Mutating a minibinder against flagellar FliJ

The target was the flagellar FliJ protein from Jonesia.

Target sequence: MAKRFPLMPLLRMRETAEQKAAQELARARERAARERAREVRATQSLGDHEFDQLLTETQWRSALASRASLQGLLAESKAARELAEHEADVTHAHWAVAKQQVAGVEKLRDRHEEREAVEEAKAEQNVLDELGAQAHMRRNLTRSPEVPDGD

Starting binder sequence: MSRARIRRIIRAFRRFRRLLRRLSRLIRSPDRERNRDRIEELIEELSERAAEINEELEDSGDPDLERRFQRLPDDFLDVVIEYQRLEDAA

In silico complex, binder last:
Amino acid sequence: MAKRFPLMPLLRMRETAEQKAAQELARARERAARERAREVRATQSLGDHEFDQLLTETQWRSALASRASLQGLLAESKAARELAEHEADVTHAHWAVAKQQVAGVEKLRDRHEEREAVEEAKAEQNVLDELGAQAHMRRNLTRSPEVPDGD
Amino acid sequence: MSRARIRRIIRAFRRFRRLLRRLSRLIRSPDRERNRDRIEELIEELSERAAEINEELEDSGDPDLERRFQRLPDDFLDVVIEYQRLEDAA
């Protein structure tokens, strides 16, 4: 019977940490996607803002104020998108470390399983050798004493 | 975080280090093969204690204690890697 991998509790601990980091990464990527979509909308709103050549001075002054507001909103959305993408990059790095830590213990598990397979194969060969010896002994025990016919 | 909880975690760190030093001594002893069952019991015990300490630290949220703990599992794995290398050579 193969021995149990003694680092299983540590492996489970690191697997849970990797799963948690993966969830944090997924959430950070969702936030970055939302901020990217918000920036696209802000860009479109500014691009759709056009001046009519026939505007009165009051209308023209109001249109300039609206454009300045839209430019401010675009600048804010760019900063938010950049921050969210940076946070996703940081979270991805944390996940990568957690994944490497799982892989490190998994390599020890793989070597443990390889060693146990070798020991099991040795034990099976010893059983097969024992059965061969028992079969040989049974043949000898079932033979009647032989009377030599010729010298 | 309560003082009692902090003291419990620090005691757990000290016990972990004590057991790790014992494991290191057993692995390097001329009697390593004779003590193989004890060595593997210690490895499993240290693995369980690392998981328990990690749960306590997650509940505590104390970044200084978490930083101190990060090093302990790596030190433990270094010792296990050395043990496995010695077993492969045998």

All structures and binding outcomes here were computed, and none was measured in an experiment.

1. The binder mutations Ala51Gln, Asn54Asp and Leu77Met weakened predicted binding. In helix 2, Gln51 settled against target Pro9, and Asp54 still met target Met13. In helix 3, Met77 kept leucine's contacts with target Leu10 and Val105 and added Leu108. Binder Glu58 gained a salt bridge to target Lys20, but binder Asp88 lost one to target Arg111, a trade that may have outweighed the extra packing. The starting sequence remained the working design.

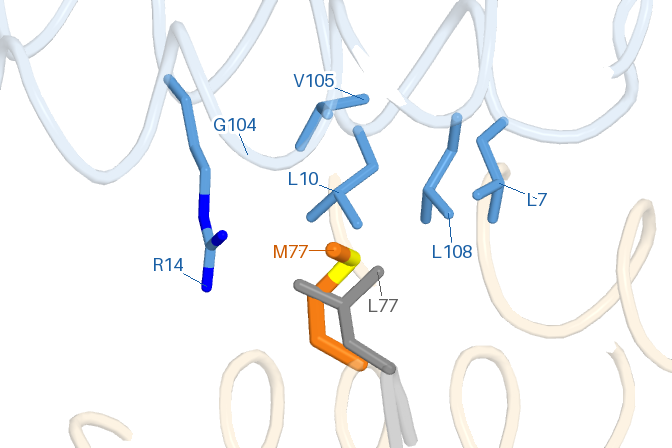
Binder Leu77Met, with the old side chain gray, the new one orange, and target residues including Leu10, Val105 and Leu108 blue. Only one of the repeated predictions is pictured each time, with dashes for its possible hydrogen bonds; the description keeps to bonds found in a majority of the models.

2. With Ser47Trp, Asn54Thr and Gln84Met, predicted binding was much weaker, and the binder could not be placed reliably. Its original Ser47, in helix 2, had nestled against target Leu7 and Pro9 while hydrogen bonding to the backbone of Leu10. Tryptophan probably could not reproduce that close polar fit.

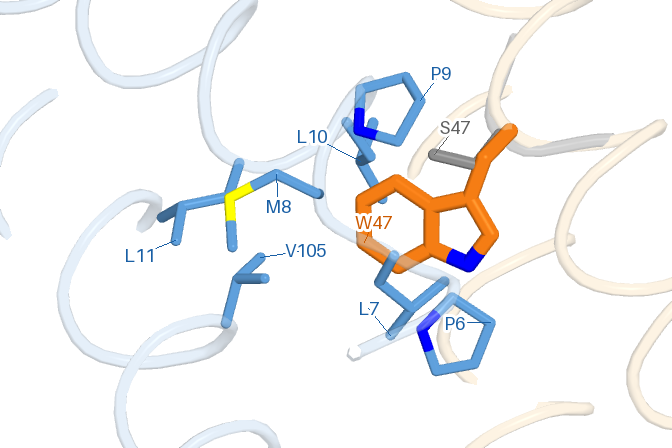
Ser47Trp overlaid on the earlier pose, near target Leu7, Pro9 and Leu10.

3. Ser47Met, Asp74Tyr and Gln84Tyr were predicted to weaken binding sharply, leaving no dependable model of the complex. The binder gave up both the Ser47 hydroxyl and the helix 3 aspartate that had paired with target Arg14. Either loss could have contributed.

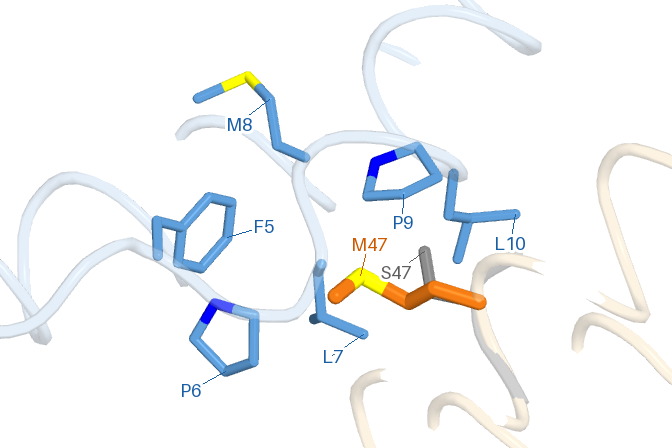
Ser47Met overlaid on the earlier pose, beside target residues Phe5 through Leu10.

4. Predicted binding was weaker after Arg36Asp, Glu40Met and Glu48Asp, all in binder helix 2. Position 40 exchanged a salt bridge with target Lys3 for packing against Pro6. The shorter Asp48 only grazed target Pro9, where glutamate had rested, and position 36 lost its faint contact with target Lys3. The new nonpolar contact apparently did not cover these losses.

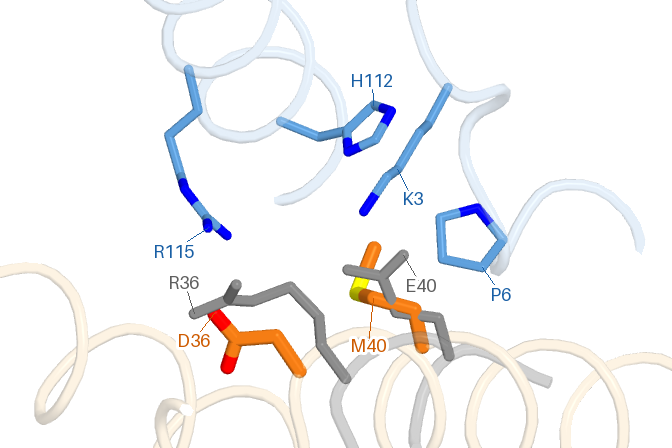
Glu40Met and Arg36Asp, with target Lys3, Pro6, His112 and Arg115.

5. Asp37Gln, Glu44Leu and Gln84Gly made predicted binding far weaker, and the bound arrangement became uncertain. Binder Glu44, in helix 2, had lain against target Pro6 and formed a salt bridge with Arg4, a pairing leucine cannot make. The binder's other two positions had made only glancing contacts, though glycine may have loosened helix 3.

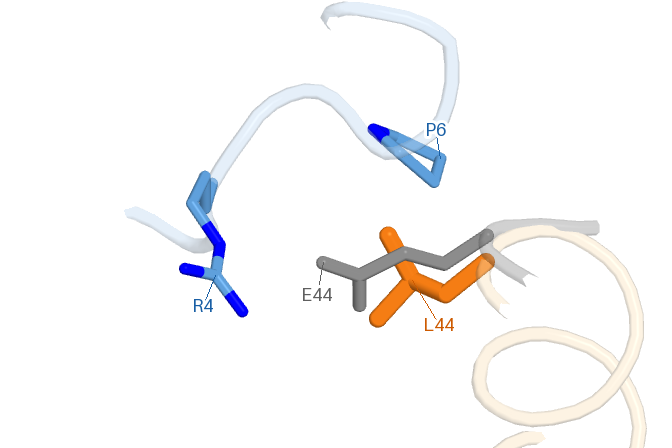
Glu44Leu superimposed on the earlier pose, with target Arg4 and Pro6.

6. Together, Ser47Gly, Glu48Val and Phe76Gln greatly weakened predicted binding, and no trustworthy pose emerged. Binder Phe76, in helix 3, had covered target Leu7 and Leu10, a greasy surface poorly suited to glutamine. Glycine removed the hydroxyl at binder position 47 without adding bulk, so a lost hydrogen bond was a plausible link with trials 2 and 3.

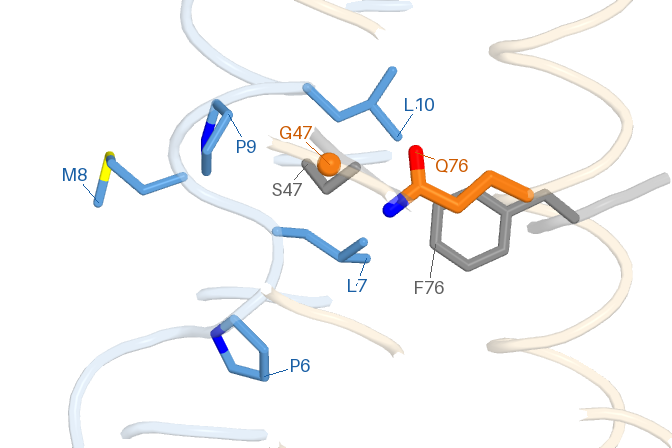
Ser47Gly and Phe76Gln, beside target residues Pro6 through Leu10.

7. Glu40Tyr, Pro73Thr and Gln84Tyr were predicted to strengthen binding. Binder Tyr40 replaced the salt bridge to target Lys3 with packing across Lys3, Pro6 and His112. In helix 3, Thr73 hydrogen bonded to target Arg14 and Tyr84 leaned on target Leu108 and Arg111, all previously just brushed from these positions. Binder Arg36 also paired with target Glu116, and binder Phe69 met target Met13. The broad rings and new hydrogen bond may each have helped, and all three mutations entered the working design.

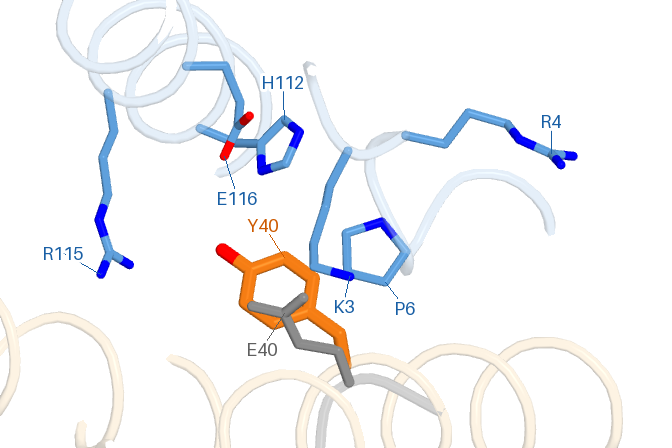
Glu40Tyr among target residues including Lys3, Pro6 and His112.

8. Asp59Glu, Phe69Tyr and Asp74Asn left predicted binding about the same. In binder helix 3, Tyr69 made less contact with target Met13, and neutral Asn74 lost the salt bridge to target Arg14. Loop residue 59 lost a marginal contact with target Lys20. The binder's Thr73 hydrogen bond and Tyr84's packing against target Arg111 also disappeared. The contacts did not explain why this cost so little, and the mutations were not kept.

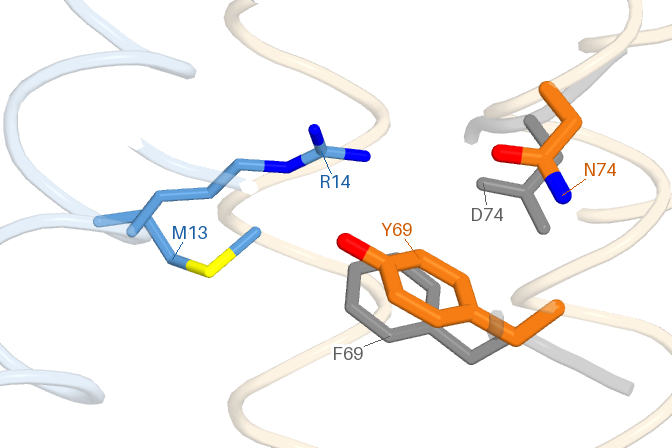
Phe69Tyr and Asp74Asn, with target Met13 and Arg14.

9. With Ile43Met, Glu58Asp and Arg85Asp, predicted binding was stronger. Binder Arg85, in helix 3, had lacked a steady partner, whereas aspartate formed a salt bridge with target Arg111. Met43 in helix 2 covered target Pro6 and Leu7 as isoleucine had, and loop residue 58 still skimmed target Lys20. Binder Tyr40 gained a hydrogen bond to target His112, and binder Tyr84 a backbone hydrogen bond to target Arg111. Binder Val80 took over contact with target Leu108 from binder Ile81 and Tyr84. The charge reversal was an appealing explanation, though never tested alone. This variant became the working design.

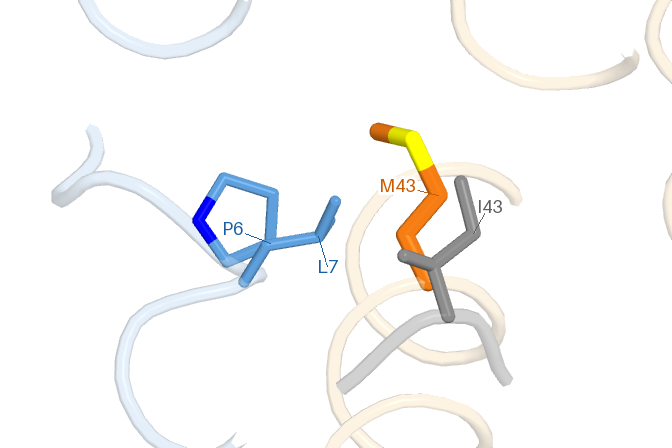
Ile43Met next to target Pro6 and Leu7.

10. Predicted binding was essentially unchanged by Glu48Arg, Asp74Asn and Glu87Ala, so the working design stood. Near the end of binder helix 3, Ala87 still touched target Arg115 but lost glutamate's salt bridge and backbone hydrogen bond to it. Removing a negative charge near target Glu119 may have compensated. Binder Arg48 only grazed target Pro9, and position 74 had little contact with target Arg14 before or after.

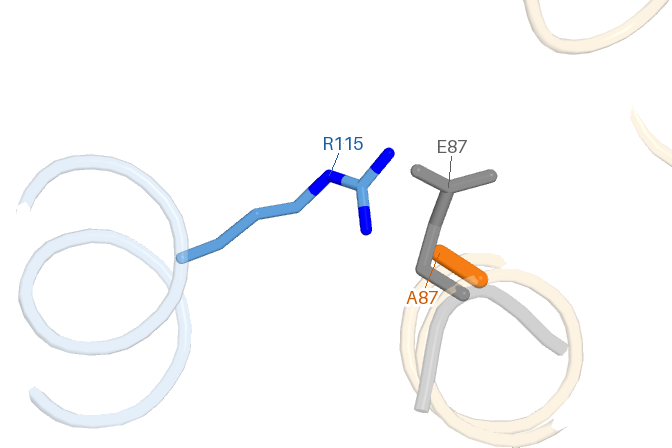
Glu87Ala beside target Arg115.

11. Ser29Gly, Glu48Arg and Thr73Ala made no appreciable difference to predicted binding and were set aside. Binder loop position 29 had no stable target contact either way. Arg48 rested on target Pro9 as glutamate had, plausibly through the carbon stem both side chains offer. Ala73 could not hydrogen bond to target Arg14, suggesting that this bond was dispensable.

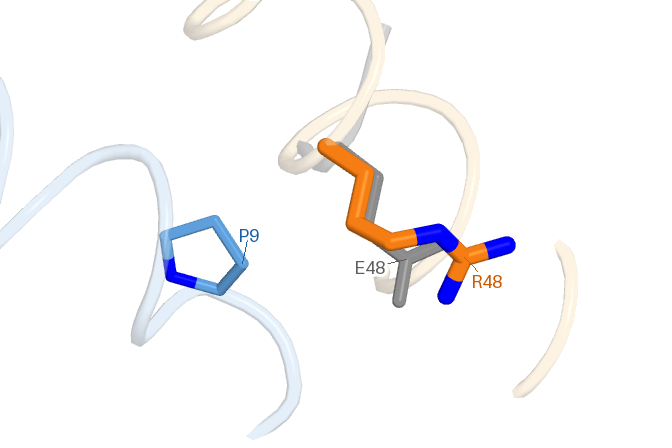
Glu48Arg beside target Pro9.

12. After Tyr40Gln, Ser47Leu and Phe76Tyr, predicted binding was much weaker, with no reliable placement of the binder. The mutations removed the ring that had spanned target Lys3, Pro6 and His112, and added a hydroxyl to the ring that had covered target Leu7 and Leu10. Once again, a large drop accompanied loss of the serine that bonded to the target backbone.

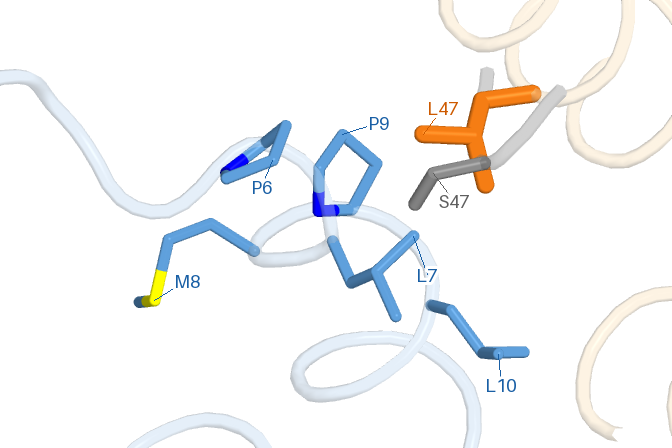
Ser47Leu, with target residues Pro6 through Leu10.

13. Asp37Tyr, Met43Ile and Asp85Tyr were predicted to weaken binding and were not retained. Binder positions 37 and 85 lost their salt bridges to target Lys3 and Arg111, respectively, and neither tyrosine packed firmly in return. Ile43 still covered target Pro6 and Leu7, but the hydrogen bonds gained in trial 9 vanished. Acidic side chains seemed better suited to these basic partners.

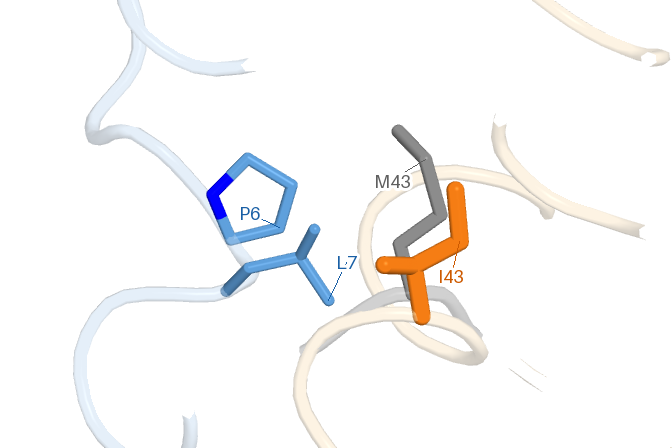
Met43Ile next to target Pro6 and Leu7.

14. Met43Pro, Ala51Gln and Val80Leu weakened predicted binding severely. Binder Pro43 retained contact with target Pro6 but lost Leu7, while Leu80 kept valine's partners and Gln51 reached target Pro9. Binder Tyr40 also left target Pro6, and binder Arg36 lost its salt bridge to target Glu116. Proline lacks the backbone hydrogen that helices rely on, so distortion of helix 2 may have outweighed new packing along helix 3.

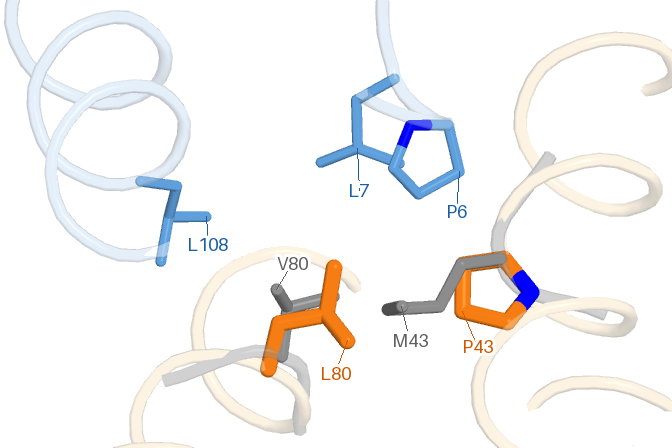
Val80Leu and Met43Pro, with target Pro6, Leu7 and Leu108.

15. Predicted binding was weaker with Ala50Tyr, Asp59Trp and Tyr84Gly. In binder helix 2, Tyr50 pressed against target Leu10 and Met13, which alanine had scarcely reached, and hydrogen bonded to Arg14. Loop residue 59 still had no steady partner. Gly84, however, gave up tyrosine's contacts with target Arg111, His112 and Arg115, only brushing Lys107 and Leu108. The binder shifted, separating its Tyr40 from target Lys3 and its Arg36 from target Glu116. Losing the ring at position 84 probably cost more than Tyr50 supplied.

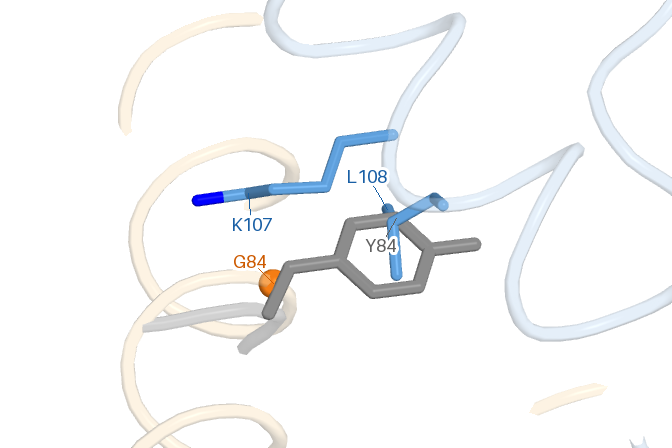
Tyr84Gly near target Lys107 and Leu108, with the old binder superimposed on the new pose.

The best design overall came from trial 9 and carried Glu40Tyr, Ile43Met, Glu58Asp, Pro73Thr, Gln84Tyr and Arg85Asp. Its predicted binding was much stronger than the starting binder's, and its interface was modelled with confidence.

Final binder sequence: MSRARIRRIIRAFRRFRRLLRRLSRLIRSPDRERNRDRIYELMEELSERAAEINEELDDSGDPDLERRFQRLTDDFLDVVIEYYDLEDAA

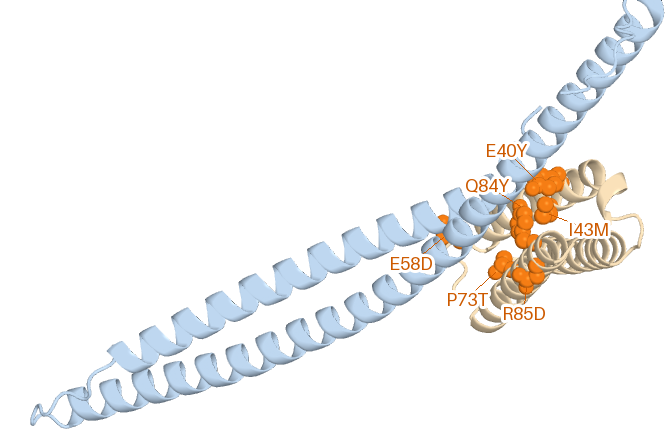
The final complex, with the target pale blue, the binder pale orange and side chains that differ from the start as orange spheres.

The predictions favored a binder that held the target's Pro6 to Leu10 stretch with helices 2 and 3. That meant a small hydrogen-bonding serine at binder position 47, with nonpolar Met43, Phe76, Leu77 and Val80 covering target Pro6, Leu7, Leu10, Val105 and Leu108. Around this core, they favored tyrosines at binder positions 40 and 84, and acidic residues at 37, 44, 85 and 88 facing target Lys3, Arg4, Arg111 and Arg115. Polar contacts from binder positions 73, 74 and 87 appeared more expendable.

The binder changes to avoid were replacing Ser47, making Phe76 more polar, removing the tyrosine rings or the acids at 37, 44 and 85, and putting proline or glycine within the contacting helices. Because the mutations always came in groups, each of these single-position preferences remains an inference.